Substitutions in a minibinder against molybdenum cofactor guanylyltransferase

The starting design was a 63-residue minibinder that laid its short strand alongside a strand of the target, molybdenum cofactor guanylyltransferase from Alphaproteobacteria. All structures and binding effects were computational predictions, and none was measured experimentally.

Target sequence: MAVKAVQNFGPVRSGALVGVVLAGGEGRRMGPGVPKPLRKLGGRSMVAHVVQRLRPQVMDLVVVANDPAPAYRALGVAVIADPPDVQRAAKREGRRLGPLAGILAGMEWSLARHPHAGWILSVPADVPFLPPDLTVRLCGHMHVPEPDVLMIRHGRRREPALAVWSVKLVGALRKAVLEEGVRKVEEFANRHDVAELVWPAGGSAFLNVNTPADLRGAAARLKFL

Starting sequence: MIFGKTREEMKEILKDEEMLKAFNRILYILRKKLLGIKIRIIYEDPEDLVNAFEEFERAVEER

Folding the sequences together gives this model.
């Protein structure tokens, strides 16, 4: 069964992006207790911070999470899992899922819900300080010829899982993930027209919060915001 | 020097939005054609774009 052919979409506008928050891969959690996206930062989960900052910048928002934790449902947005056939293929091959599975899930969700929306914005769940002008600035660089993928570099750091994706890539992405076992975002993206926006250095705009020390630093920063 | 301008002169020119866009495009074409770099890199800060032009010139000279 083929997904309906993707139609030519209009110009990219910040209000026309569908947001996809990537809240985890295959279900095993590191260490005891709460999954990392659900760990608290200033009284709210990490993923809740991301949703709060992203929701006003996009037309709709979905969180991709494989854990059935009630806290994801409490976010007040749609929650989906990685595609079931991709999960089964990875399990058969003894592979862990990478972020491309969630990007595919979000892209297919967006095509089903918003068939005239040509673009998604993927965002990792561990970047709680997203800029409030993120989508305005990204879409400002989606000029003719529009890239297939627009990524960000902040200083020396790349955040490949934070990117704008044309939904026209859905077939190629599904094949890469399901049939070819591609896991790395850059490996897939570099097959297509990729642009990279160099975000001004400094600040905490795309700070990943991964360790207990990161979490303490982020909590301290939150008090001054 | 970039196109006969000092670093500071170029940064002033690049405060103009149309000039910034034009020079981003020029650098992209030059990197693609002379260095084989296919990725399109976009700089919003004039300082970053000037730095990128200087890096490009060094890379070309080393070839």

Binder Arg40 and Ile42 paired with target Glu196 and Val198 through backbone hydrogen bonds. Salt bridges on either side joined binder Arg40 to target Asp193 and binder Glu44 to target Arg137. Throughout, residues numbered up to 63 belong to the binder and those above 100 to the target. Each design was made from the incumbent, the best design up to that point, and compared with it.

The first design changed lysine 21 to serine, isoleucine 39 to leucine and arginine 40 to valine. Lys21 had no steady target contact, Ile39 rested against Val194, and Arg40 supplemented its salt bridge with a hydrogen bond to the Pro145 backbone. Predicted binding was greatly reduced, and the binder could not be placed reliably. Losing the arginine's polar contacts was a plausible cause, although it was not isolated.

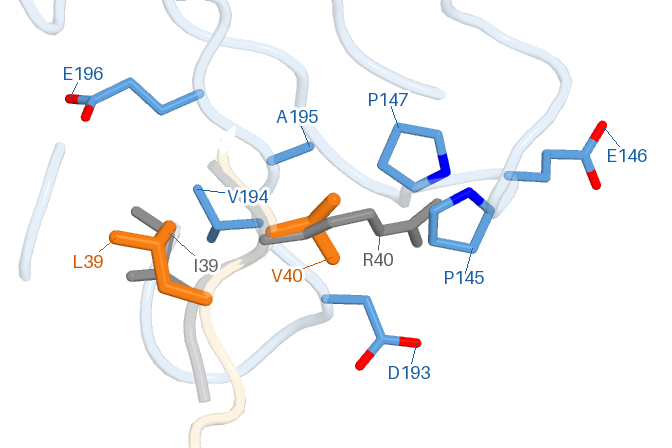
Arginine 40 to valine and isoleucine 39 to leucine near Pro145, Asp193 and Val194, with old side chains gray, new ones orange and target residues blue. The close-ups each come from a single predicted structure, whose polar contacts are dashed; the discussion ignores those that don't recur across predictions.

Tyrosine 43 to valine altered a loop residue that lay against Val198. The design scored below the incumbent and had no dependable pose. Valine may have been too short to cover the same surface.

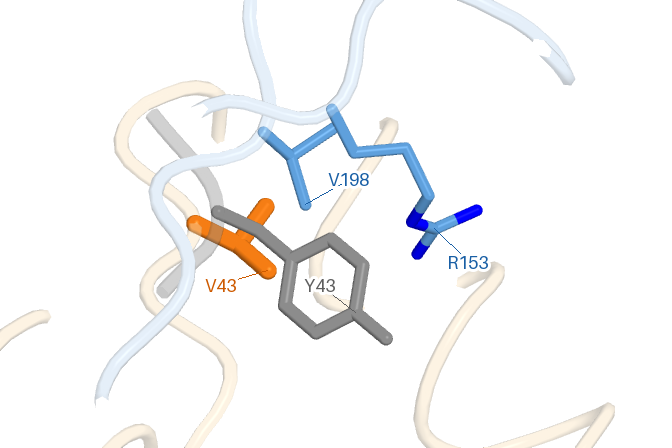
Tyrosine 43 to valine, with target Arg153 and Val198.

The next design combined lysine 21 to threonine, isoleucine 42 to tryptophan and glutamate 44 to asparagine. Lys21 lacked a steady partner, whereas Ile42 and Glu44 both touched His141 and Leu197, and Glu44 paired with Arg137. By the model, this design was far less likely to bind, and its placement was uncertain. Crowding by tryptophan or loss of the glutamate's contacts could have contributed.

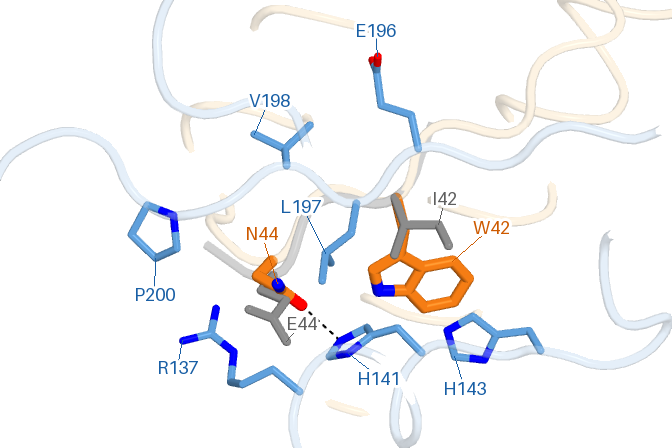
Isoleucine 42 to tryptophan and glutamate 44 to asparagine, with target Arg137, His141 and Leu197.

Isoleucine 41 to leucine changed a strand residue that only grazed Arg153, Glu196 and Val198. Predicted binding was essentially unchanged, and the starting design was retained. Leucine sat more closely against the same residues, suggesting that extra contact here offered little.

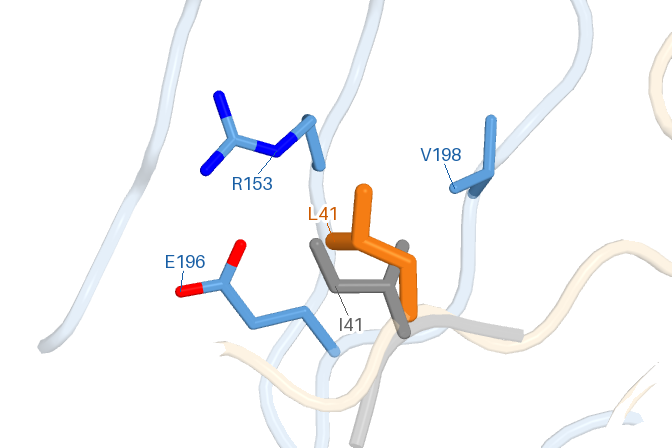
Isoleucine 41 to leucine, with target Arg153, Glu196 and Val198.

Tyrosine 28 to aspartate was then paired with isoleucine 41 to valine. Tyr28, in the second helix, made no lasting target contact, and Ile41 made only its glancing ones. The design scored above the incumbent and replaced it. Asp28 and Val41 engaged the target no more than their predecessors, so the contacts did not explain the gain.

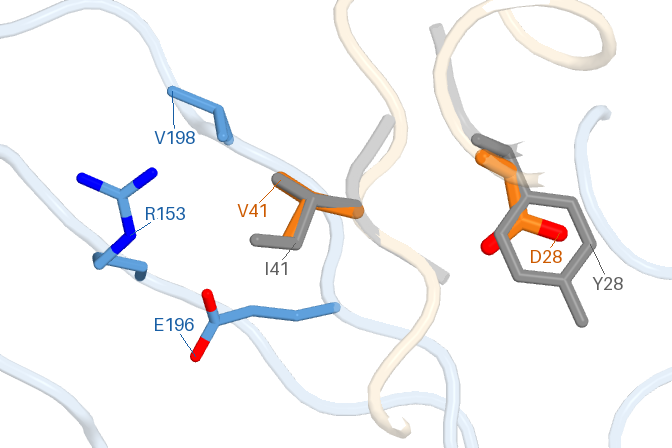
Isoleucine 41 to valine and tyrosine 28 to aspartate, with target Arg153, Glu196 and Val198.

Isoleucine 42 to phenylalanine enlarged the strand side chain lying against His141 and Leu197. The substitution was predicted to be harmful and was not kept. The backbone pairing persisted and the ring met His141, His143 and Ala195, but it left Leu197, while Arg40 lost its packing against Pro145. The ring may have fitted awkwardly in this version of the binder.

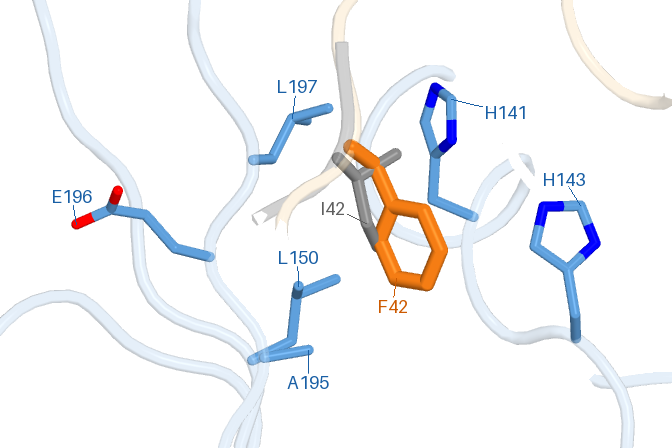
Isoleucine 42 to phenylalanine, with target His141, His143, Ala195 and Leu197.

Another design changed arginine 40 to glutamate, tyrosine 43 to threonine and glutamate 44 to phenylalanine. The old residues supplied both salt bridges and a contact with Val198. It was far inferior by the score, with no reliable binding arrangement. Glutamate near Asp193 would be expected to cause repulsion, though the other substitutions may have shared responsibility.

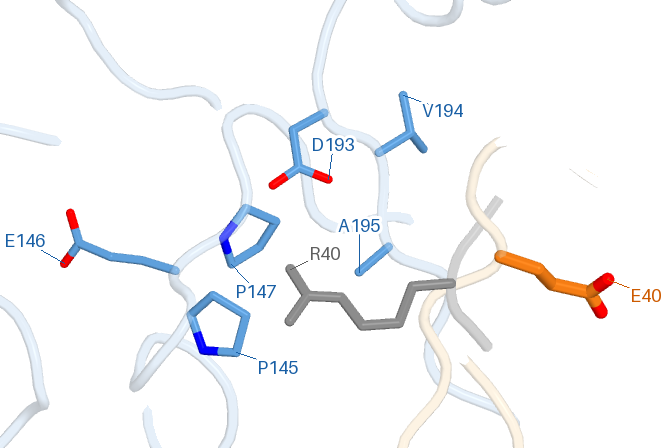
Arginine 40 to glutamate, laid onto the earlier design's pose, with target Pro145 and Asp193.

Glutamate 44 to isoleucine replaced the loop residue that paired with Arg137, hydrogen-bonded to His141 and touched Leu197. Predicted binding was improved, and this design became the incumbent. Ile44 nestled against Arg137, His141, Leu197 and Pro200, although Ile42 lost contact with Leu197. The patch apparently rewarded nonpolar packing more than a salt bridge, whose charged groups must shed water to pair.

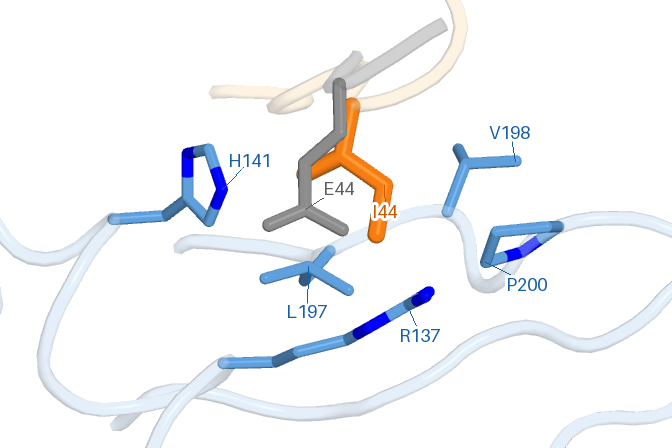
Glutamate 44 to isoleucine, with target Arg137, His141, Leu197 and Pro200.

Lysine 21 to histidine altered a helix residue that by now hydrogen-bonded to the Gly140 backbone. The design scored about level with the incumbent and was not adopted. His21 instead touched and hydrogen-bonded to His143, probably exchanging one interaction for another of similar value.

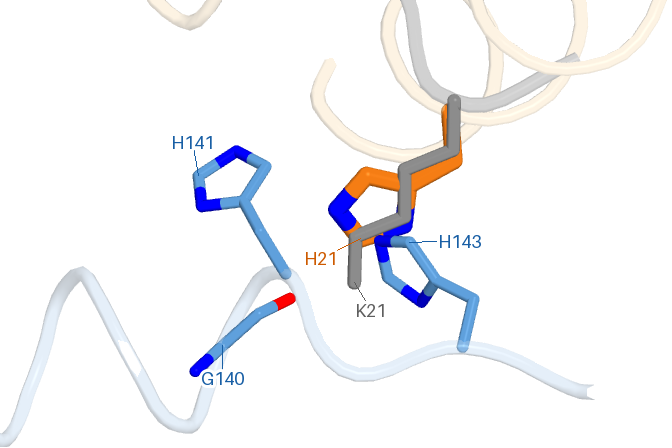
Lysine 21 to histidine, with target Gly140, His141 and His143.

Isoleucine 42 to methionine put a flexible side chain where isoleucine had touched His141. The substitution was predicted to be harmless but offered no clear gain, so isoleucine stayed. Met42 lay against His143 and preserved the strand pairing, while new hydrogen bonds linked Arg25 to the Val144 backbone and Ile44 to the Val198 backbone. These rearrangements appeared to bring little net benefit.

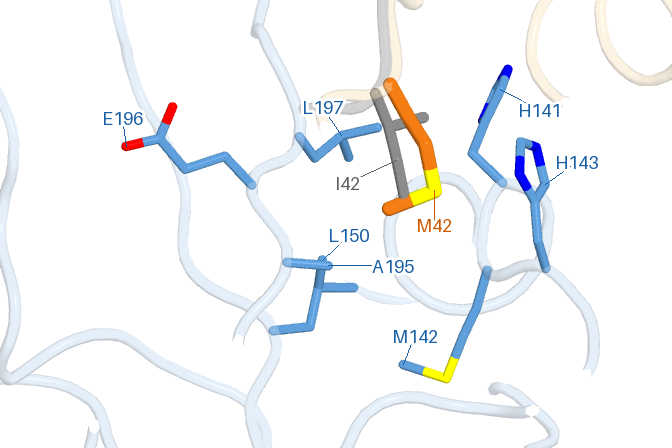
Isoleucine 42 to methionine, with target His141, His143 and Leu197.

Asparagine 24 to alanine, arginine 25 to glycine and isoleucine 39 to threonine were made together. In the helix, Asn24 had no steady partner and Arg25 brushed Val144 and Pro145; in the loop, Ile39 touched Val194. The design was superior by the score, and all three substitutions were carried forward. Thr39 contacted both Val194 and Ala195, Ile42 regained Leu197, and Asp48 reached Val198, while Ala24 and Gly25 made no stable contact. Smaller side chains may have let the binder settle better, but no single substitution could be credited.

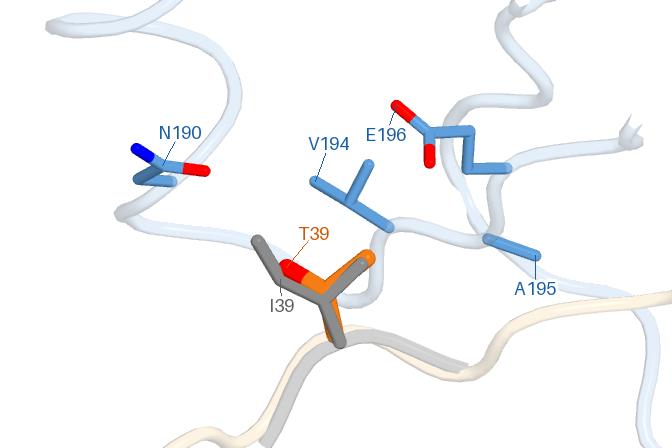
Isoleucine 39 to threonine, with target Val194 and Ala195.

The following design changed arginine 40 to lysine, valine 41 to alanine and tyrosine 43 to glutamate. Arg40 had bonded to Pro145 and Asp193, Val41 had skimmed Glu196 and Val198, and Tyr43 had leaned on Val198. It scored far below the incumbent, and the model found no convincing pose. Retaining a positive charge at position 40 was insufficient in this combination, perhaps because arginine's hydrogen-bonding geometry or the tyrosine ring was needed.

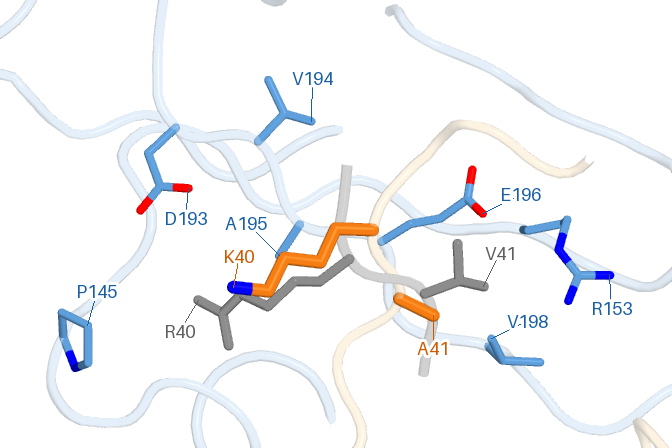
Arginine 40 to lysine and valine 41 to alanine, with target Pro145, Asp193, Glu196 and Val198.

Isoleucine 42 to phenylalanine was next made in the current incumbent, where Ile42 touched His141 and Leu197. By the model, the design was more likely to bind, and it became the incumbent. Phe42 kept both contacts and the backbone pairing, and added Met142, His143, Pro147, Leu150 and Ala195. Ile44 reached Trp199, and hydrogen bonds formed from Lys21 to Gly140 and from the Tyr43 backbone to His141, although Thr39 and Arg40 lost contact with Val194. Because the same substitution had earlier scored lower, the intervening changes at positions 24, 25, 39 and 44, singly or together, probably allowed the ring to seat more fully.

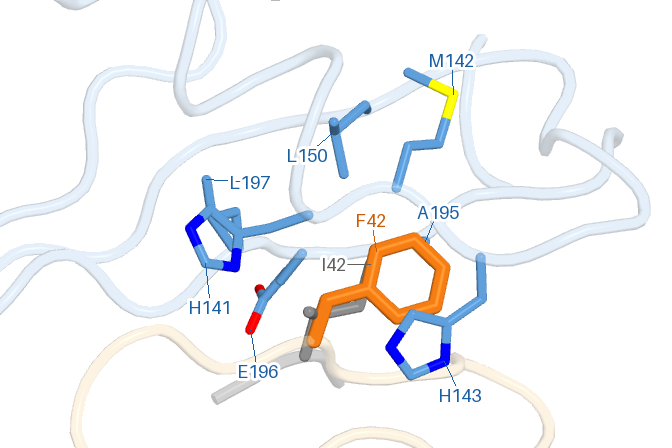
Isoleucine 42 to phenylalanine, with target His141, Met142, His143, Leu150 and Leu197.

Isoleucine 44 to aspartate replaced a side chain in contact with Arg137, His141, Leu197, Trp199 and Pro200. Predicted binding was reduced, and isoleucine was retained. Asp44 formed a salt bridge with Arg137 and a hydrogen bond with His141, but the nonpolar contacts disappeared, and Phe42 lost Met142, His143 and Pro147. This supported the inference that packing mattered more here than charge pairing.

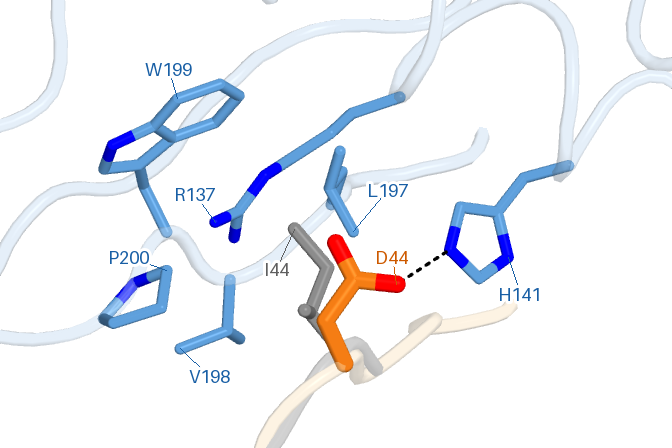
Isoleucine 44 to aspartate, with target Arg137, His141, Leu197, Trp199 and Pro200.

Threonine 39 to lysine was combined with valine 41 to isoleucine. Thr39 had rested on Ala195, and Val41 had lightly touched Arg153, Glu196 and Val198. The design was about as likely to bind, by the model, and the incumbent stood. Lys39 touched Val194 and formed a salt bridge with Glu196, a gain possibly offset by its closeness to the like-charged Arg158 and by Phe42 losing contact with His141.

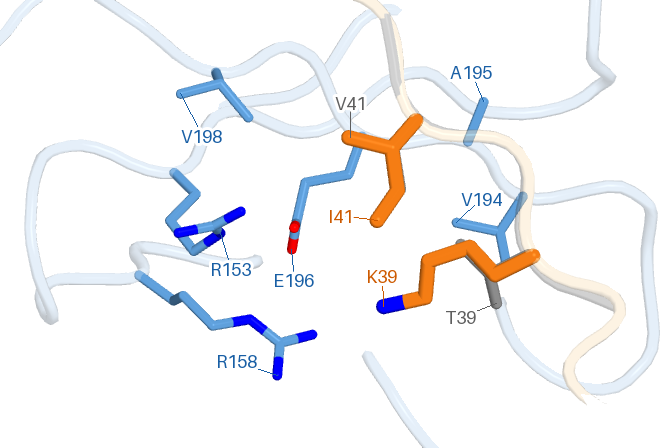
Threonine 39 to lysine and valine 41 to isoleucine, with target Arg158, Val194, Glu196 and Val198.

Tyrosine 43 to aspartate changed the residue that lay against Val198 and bonded to His141 through its backbone. The substitution was predicted to be very harmful, leaving no trustworthy pose. Together with the valine result, this suggested that the large ring was useful and that a short, charged side chain was especially ill suited beside the nonpolar Val198.

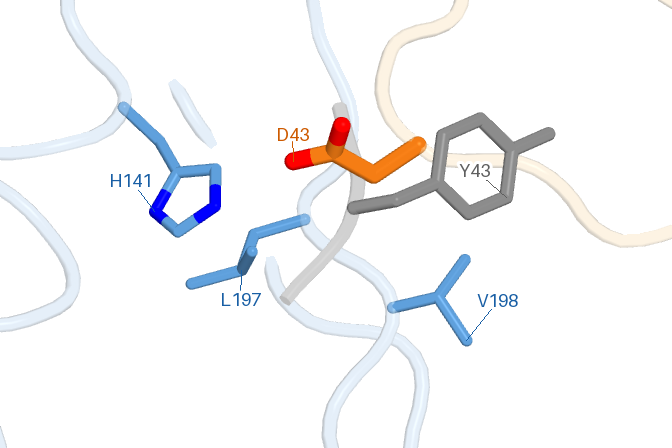
Tyrosine 43 to aspartate, with target His141, Leu197 and Val198.

Arginine 40 to tryptophan exchanged the side chain bonded to Asp193 and the Pro145 backbone for an aromatic one. The design was inferior by the score and was set aside. Trp40 kept the backbone bond to Glu196 and lay against Pro147 and Ala195, while Phe42 lost Pro147. The new packing apparently did not repay the loss of arginine's polar bonds.

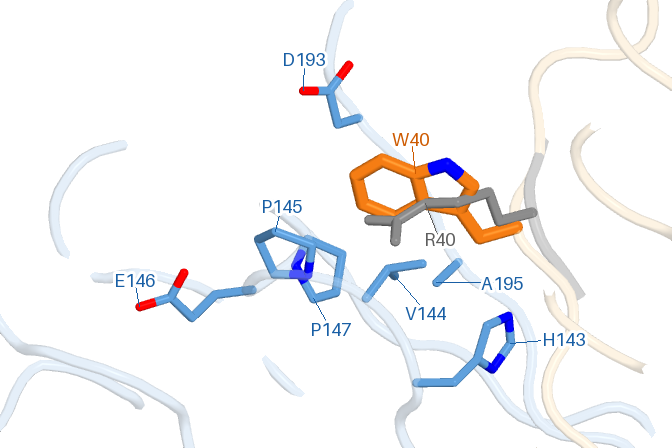
Arginine 40 to tryptophan, with target Pro145, Pro147, Asp193 and Ala195.

The best design overall came from the second introduction of Phe42 and also carried Ala24, Gly25, Asp28, Thr39, Val41 and Ile44. It scored far above the starting design, and its interface was predicted with confidence.

Final sequence: MIFGKTREEMKEILKDEEMLKAFAGILDILRKKLLGIKTRVFYIDPEDLVNAFEEFERAVEER

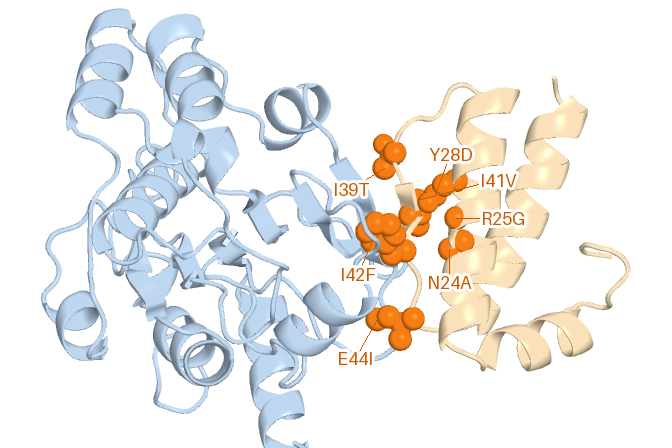
The final complex, with the target pale blue, the binder pale orange and side chains that differ from the start as orange spheres.

Overall, the predictions favored a binder strand paired with the backbone of target Glu196 and Val198, with positions 40, 42, 43 and 44 carrying the interface. They favored arginine at 40 to engage Asp193 and Pro145, tyrosine at 43 to cover Val198, and isoleucine at 44 for the patch around Leu197, Trp199 and Pro200. Position 42 suited a hydrophobic side chain, with phenylalanine preferred only after other positions had changed. Positions 39 and 41 were more tolerant, and position 21 accepted lysine or histidine. The changes to avoid, by the model, were giving up the polar bonds of Arg40, replacing Tyr43 with a small or acidic residue, and placing an acid at 44, even though it could form a salt bridge.